# Side-chain replacements in a nanobody against a Kurthia DUF695 protein

The target was a DUF695 domain-containing protein from Kurthia, and its site consisted of helices and neighboring loops.

Target sequence: MGYVTYLGINFPVDDLTIAKDFNFHLNSEHTDRLALTTVQNEFLHTKYVYAIQLPGELDDLNPQAKIESPIDYELARESLALLILLLRNNLHANDFAAVYFCWFGDEEEKLLGAAEIDLLSSQIPEIHTEERFLIRFNK

Starting nanobody (VHH): QLQLVESGGGLVQAGGSLRLSCTASGSADAMGWFRQGPGKEREFVAVILVLAGGTYYVDSVKGRFTISRDNAKNTLYLQMNSLKSEDTAVYYCAALLVSDTIDEYWGKGTRVTVSS

Predicted complex (target, then binder):
Amino acid sequence: MGYVTYLGINFPVDDLTIAKDFNFHLNSEHTDRLALTTVQNEFLHTKYVYAIQLPGELDDLNPQAKIESPIDYELARESLALLILLLRNNLHANDFAAVYFCWFGDEEEKLLGAAEIDLLSSQIPEIHTEERFLIRFNK
Amino acid sequence: QLQLVESGGGLVQAGGSLRLSCTASGSADAMGWFRQGPGKEREFVAVILVLAGGTYYVDSVKGRFTISRDNAKNTLYLQMNSLKSEDTAVYYCAALLVSDTIDEYWGKGTRVTVSS
Repeated sequence: MGYVTYLGINFPVDDLTIAKDFNFHLNSEHTDRLALTTVQNEFLHTKYVYAIQLPGELDDLNPQAKIESPIDYELARESLALLILLLRNNLHANDFAAVYFCWFGDEEEKLLGAAEIDLLSSQIPEIHTEERFLIRFNK
Repeated sequence: QLQLVESGGGLVQAGGSLRLSCTASGSADAMGWFRQGPGKEREFVAVILVLAGGTYYVDSVKGRFTISRDNAKNTLYLQMNSLKSEDTAVYYCAALLVSDTIDEYWGKGTRVTVSS
């Protein structure tokens, strides 16, 4: 059991230019439709939602992990870089995407933190992720 | 600031091959190639994750282009095979460094011309 990462987008994953090389896994263990619907309706607000697997866990994108688990922090940075590249190349103008991550089973719990990223900007606010965290990507 | 210097562009006949290089002055989380053809917007070509090693490509170059990296030389490569006239473009090296912010860096580009 561990963190689950949910990707919300407004087009099906088959439309992503690099989707078949992207390490998205609709894991059978993550096909809980109630959890997907809850995350979609409460946090993501997108037409499609997928449980995904990234090279690094995004909950490690914070100052504590940078010190205590620097490899995990660096993998989380690479995962965010991949998401930004993927979404920049696939979102239409004025569209958005989002990711939400939580411990498995916590999908109905209250959000603890959020951040917004402008996909067309090189200047974004500092991201201090923690459990039950939402990142929205705007184009 | 991270410096990126591309090389290896040139004139090549359709069906030919070319290898681009990009030397980086430091490390990044992801490095990649973009291109801008005549009268077109800049488009993504390929990316490699520096630590994880995963690679990703735009569909139009899959099976023909290979991105790779030499960690010791801090150098990114793009091996381009079976070149087509549609591959004619200025090719840009790019790097993303994600920390407390997201910093992106670009090279000045190297020109690739594919003749029929």

The site centered on a target helix carrying charged R77, E78 and R88 and nonpolar L80, A81, L82, I84 and L85. Target segments T17–F22 and S122–I127 flanked it. Numbering is sequential along each chain and follows no antibody scheme.

All structures and outcomes here were computed, and none was measured. Each variant was made from and compared with the reference, the best design up to that point.

## The central helix and its flanks

The first variant combined A30R, L49F and L97Y. Binder L49 had rested against target P55 and L82, while A30 and L97 only grazed target A81 and R77, respectively. The modelled interface deteriorated sharply, and the nanobody could not be placed reliably. Three larger side chains may have crowded the helix.

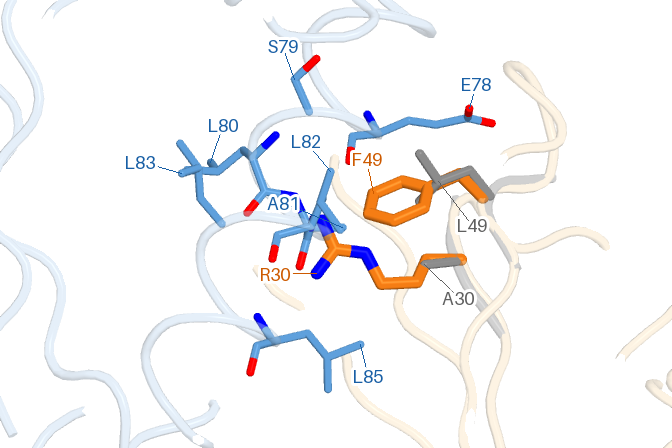
L49F and A30R laid onto the reference pose near target E78, A81 and L82, with old side chains gray, new ones orange and target residues blue. The close-ups each come from a single predicted structure, whose polar contacts are dashed; the text follows the consensus of the predictions, so the two can differ.

V50I and Y56W altered a valine whose backbone hydrogen-bonded to target E78 and a tyrosine lying against target I18, D21 and L82. The pair was predicted to be harmless, with no advantage, and was not retained. I50 kept the bond and W56 additionally reached target F22, but binder F44 lost target L85. Both replacements preserved side-chain character, which probably explained the tolerance.

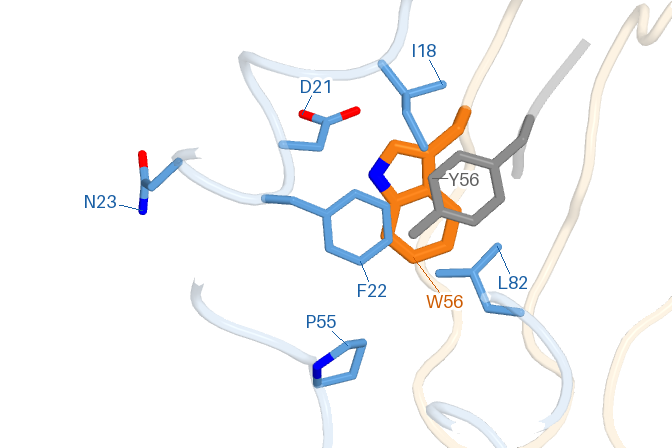
Y56W beside target I18, D21, F22 and L82.

L49F was next paired with V50D, changing the leucine on target P55 and L82 and the valine bonded to target E78. The result was a predicted loss. No dependable pose emerged, although an aspartate near acidic E78 could have been repelled, and the phenylalanine may have fitted poorly.

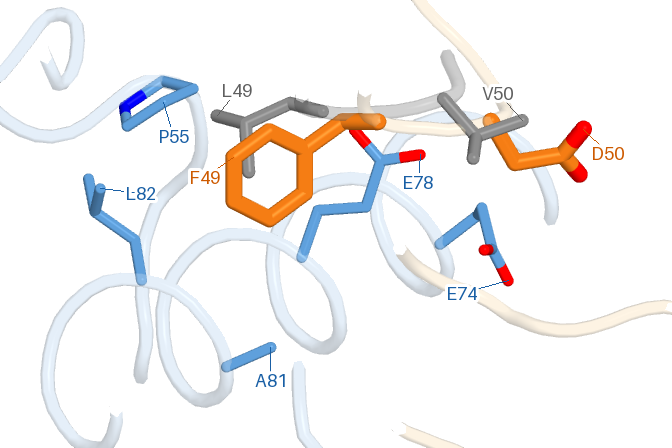
L49F and V50D near target P55, E78 and L82.

Another variant carried L96Q, V98D and D103E. Binder L96 had contacted target A81, V98 had lain against target R77, L80 and A81 with a backbone bond to R77, and D103 had brushed target S122. The combination was computed to be highly unfavorable. Its placement was uncertain, but polar groups at 96 and 98 would plausibly be costly to bury against a nonpolar helix face.

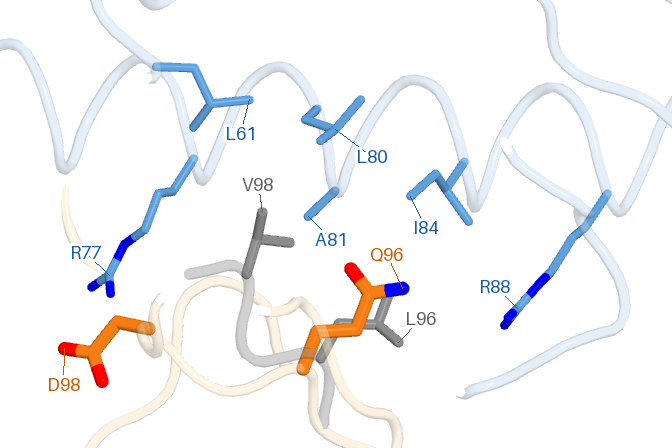
V98D and L96Q laid onto the reference pose near target R77, L80 and A81.

L49R, L97E and D100R replaced the leucine on target P55 and L82, the leucine grazing target R77, and an aspartate backbone-bonded to the similarly charged target E126. This variant was expected to be a weaker binder and gave no trustworthy pose. Any relief of repulsion near E126 may have been outweighed by putting a charge into the nonpolar contact at 49.

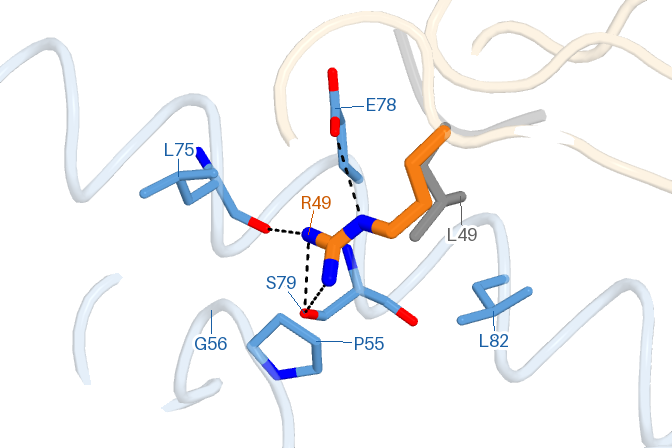
L49R near target P55, E78 and L82.

G54S, V98I and I102V were introduced together. Binder G54 had no stable partner, V98 sat on target R77, L80 and A81, and I102 contacted target I84 and I124. The modelled interface improved, and all three replacements entered the reference. V102 kept both contacts and added a backbone-to-backbone hydrogen bond with target S122, I98 retained its bond to R77, and S54 skimmed target P55. The smaller valine may have let the backbones approach, though its effect was not isolated.

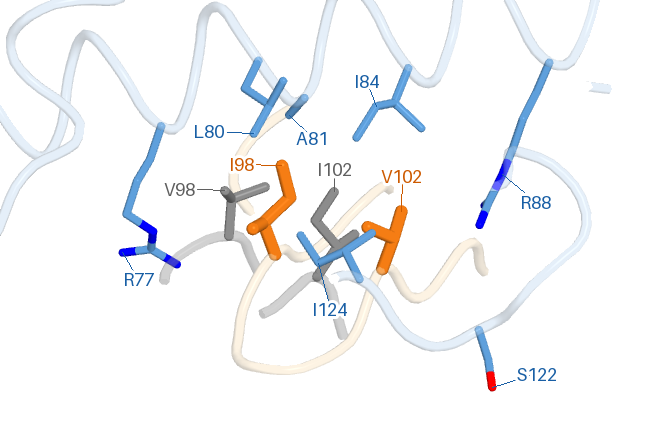
I102V and V98I among target R77, L80, I84, S122 and I124.

## The two ends of the helix

L49I, S54N and E104G changed the leucine on target P55, E78 and L82, the serine beside P55, and the glutamate salt-bridged to target R88. A large predicted loss followed, without a reliable pose. Glycine cannot form that salt bridge, and isoleucine's different branching may have disturbed the fit at 49.

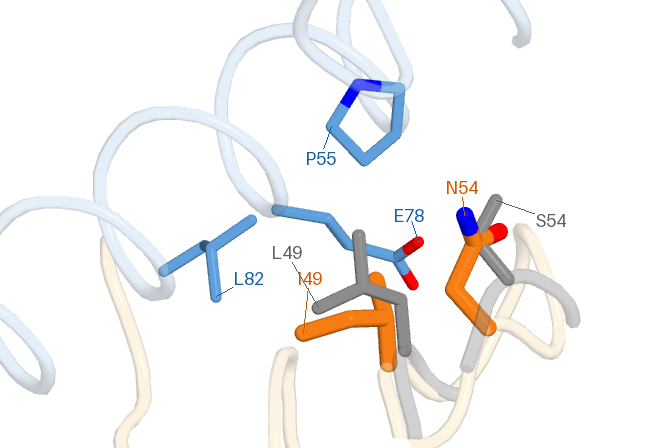
L49I and S54N near target P55, E78 and L82.

L51F and L96F replaced two leucines, the first against target E74 and L75 and backbone-bonded to E78, the second against target A81 and L85. The pair was predicted to be harmful. F51 extended its contacts to target I71, whereas F96 left both partners and only brushed target R88. The ring at 96 probably did not fit the space that leucine had occupied.

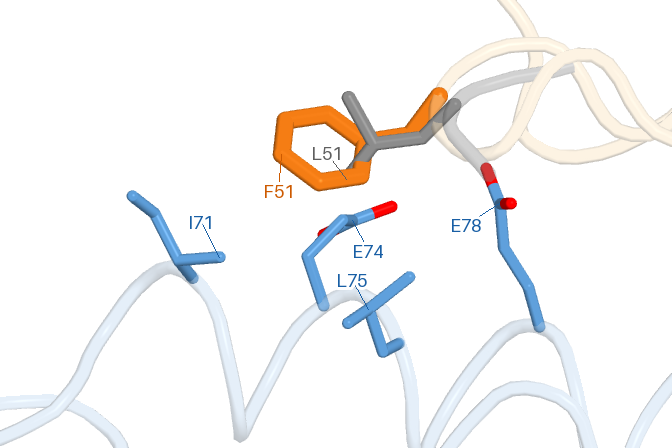
L51F beside target I71, E74, L75 and E78.

A94W and L96V involved an alanine with no persistent target contact and the same leucine on target A81 and L85. This combination was computed to be favorable and became the reference. W94 settled against L85, while V96 made only marginal contact with A81. Elsewhere, binder Y56 exchanged target D21 and F22 for H25, and binder L49 lost target L82. Tryptophan apparently took over the covering of L85, perhaps using room freed by the smaller valine.

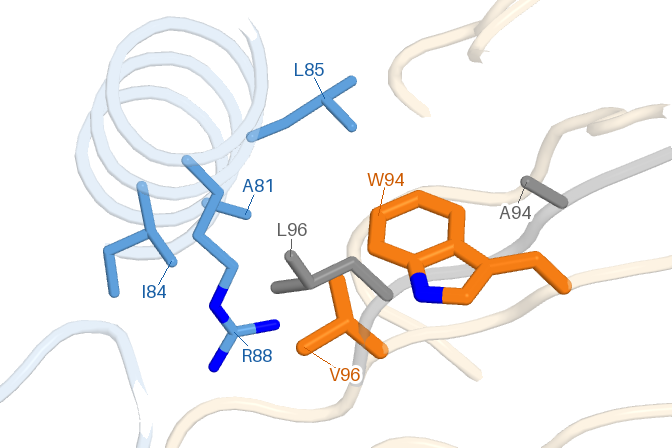
L96V and A94W facing target A81, I84, L85 and R88.

D29M and A52Y replaced an aspartate that was salt-bridged to target R77, though close to acidic E78, and an alanine backbone-bonded to E78. The variant was expected to be a much weaker binder. With no credible pose, the missing charge and the added bulk both remained possible causes.

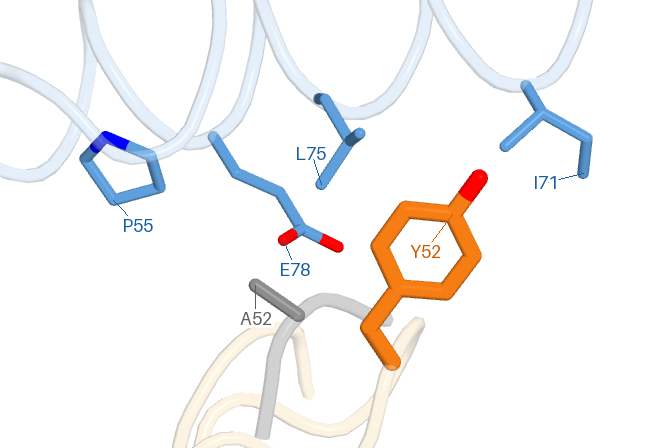
A52Y near target P55, I71, L75 and E78.

## The flanking segments and adjoining helix face

T55I and Y56R affected a threonine that grazed target D21 and the tyrosine that covered target I18, H25 and L82 and hydrogen-bonded to H25. The modelled interface deteriorated markedly. I55 had no lasting contact, R56 lay only against D21, and binder Y57 lost its backbone bond to D21. Since tryptophan had been tolerated at 56, the loss of an aromatic surface was a likely cause.

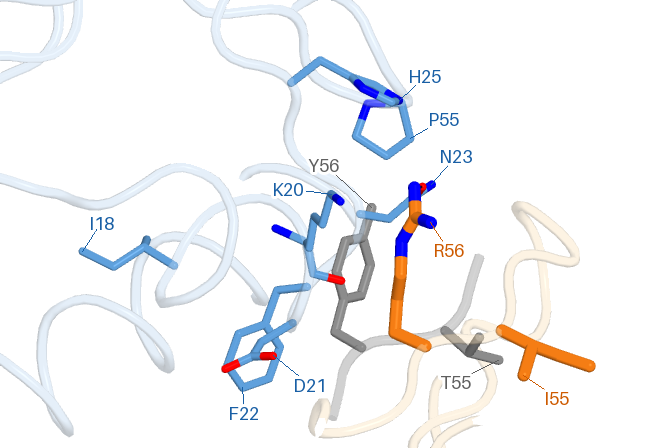
Y56R and T55I near target I18, D21, F22 and H25.

L97A and E104R changed a leucine that now had no steady partner and the glutamate paired with target R88. They were predicted to be very harmful, and the complex could not be modelled with confidence. Charge reversal probably turned attraction to R88 into repulsion, consistent with the earlier loss in the variant containing E104G.

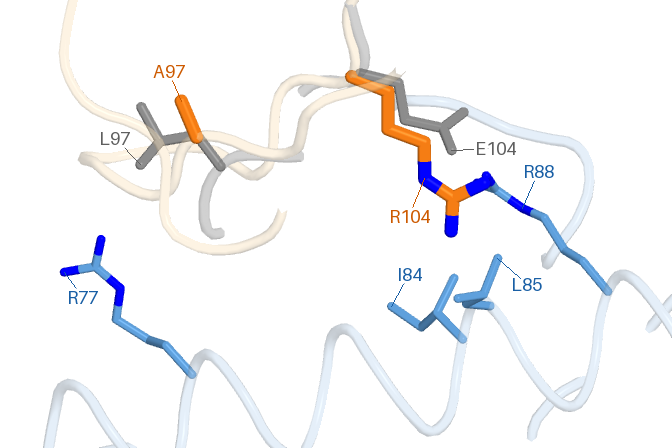
E104R and L97A laid onto the reference pose near target R77 and R88.

W94T, L97D and I98Y replaced the tryptophan on target L85, the unengaged leucine, and the isoleucine on target R77 and A81. The predicted loss was large. D97 gained a salt bridge to R77, and Y98 reached target L61, L80 and the I127 backbone, but binder T94, F44 and V47 were all out of contact with L85. The new interactions apparently could not compensate for uncovering this leucine.

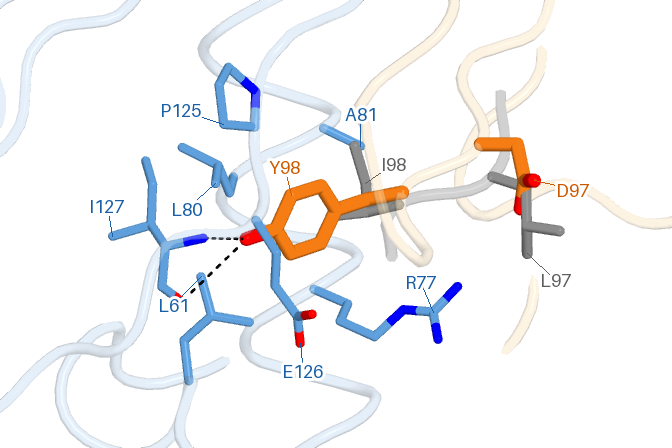
I98Y and L97D among target L61, R77, L80 and I127.

L49Y and L97W enlarged the leucine on target P55 and E78 and the leucine without a partner. This variant was computed to be strongly unfavorable. Y49 contacted target P55 and L82, and W97 remained unengaged. The nanobody shifted, separating its F34 and F44 from target L85, possibly because the ring at 49 could not be accommodated in the previous pose.

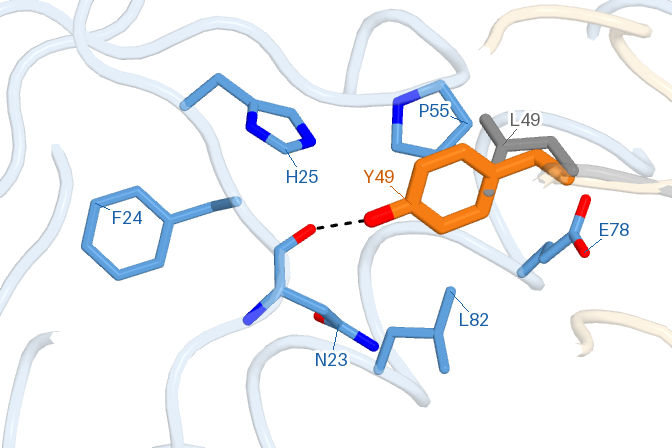
L49Y near target P55, E78 and L82, with the reference binder laid onto the new pose.

S99F, T101S and D103E altered two positions without stable contacts, 99 and 103, and a threonine that lightly touched target S122–I124. The outcome was a predicted gain, and all three were kept. F99 lay against target L80 and I124–I127, while S101 grazed target Q123. E103 formed a salt bridge with target R88, a backbone bond with S122 and a contact with I124. The ring probably filled a nonpolar space between helix and loop, and glutamate's extra length may have brought R88 within reach, but their contributions were not separated.

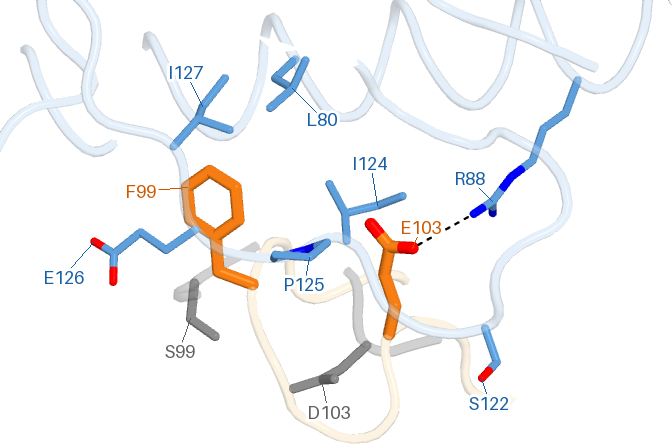
S99F and D103E among target L80, R88, S122, I124 and I127.

## The complete interface

This last variant was the best overall and was expected to be a much stronger binder than the start. It carried G54S, A94W, L96V, V98I, S99F, T101S, I102V and D103E, and its interface was modelled with confidence.

Final sequence: QLQLVESGGGLVQAGGSLRLSCTASGSADAMGWFRQGPGKEREFVAVILVLAGSTYYVDSVKGRFTISRDNAKNTLYLQMNSLKSEDTAVYYCWAVLIFDSVEEYWGKGTRVTVSS

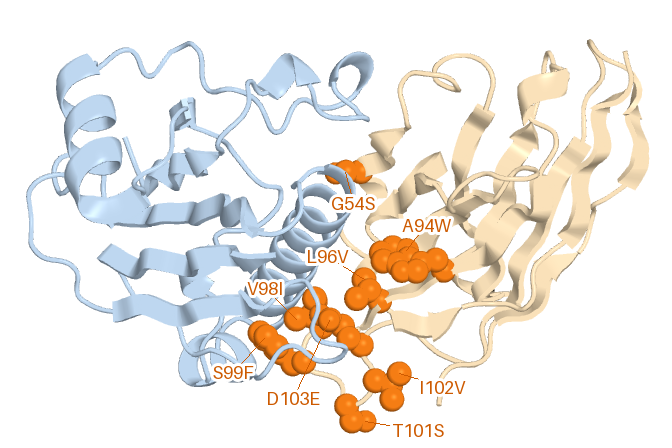
The final complex, with the target pale blue, the binder pale orange and side chains that differ from the start as orange spheres.

The predictions favored nonpolar coverage of the target helix and its flanks: binder F34, F44, V47 and W94 around target L85, leucine at 49 against P55 and L82, and an aromatic residue at 56 against I18 and F22. They also favored compact aliphatic residues at binder 96, 98 and 102, with phenylalanine at 99 between target L80 and the I124–I127 loop. The preferred polar contacts were acidic binder residues at 29, facing target R77, and at 103 and 104, facing target R88, together with backbone bonds from binder 50–52 to target E78.

The predictions argued against replacing binder L49, putting a charge at 56 or 98, placing a ring at 96, removing the acid at 29 or 104, or gaining contacts at the expense of target L85. Because every variant combined replacements, these position-specific preferences remain inferences.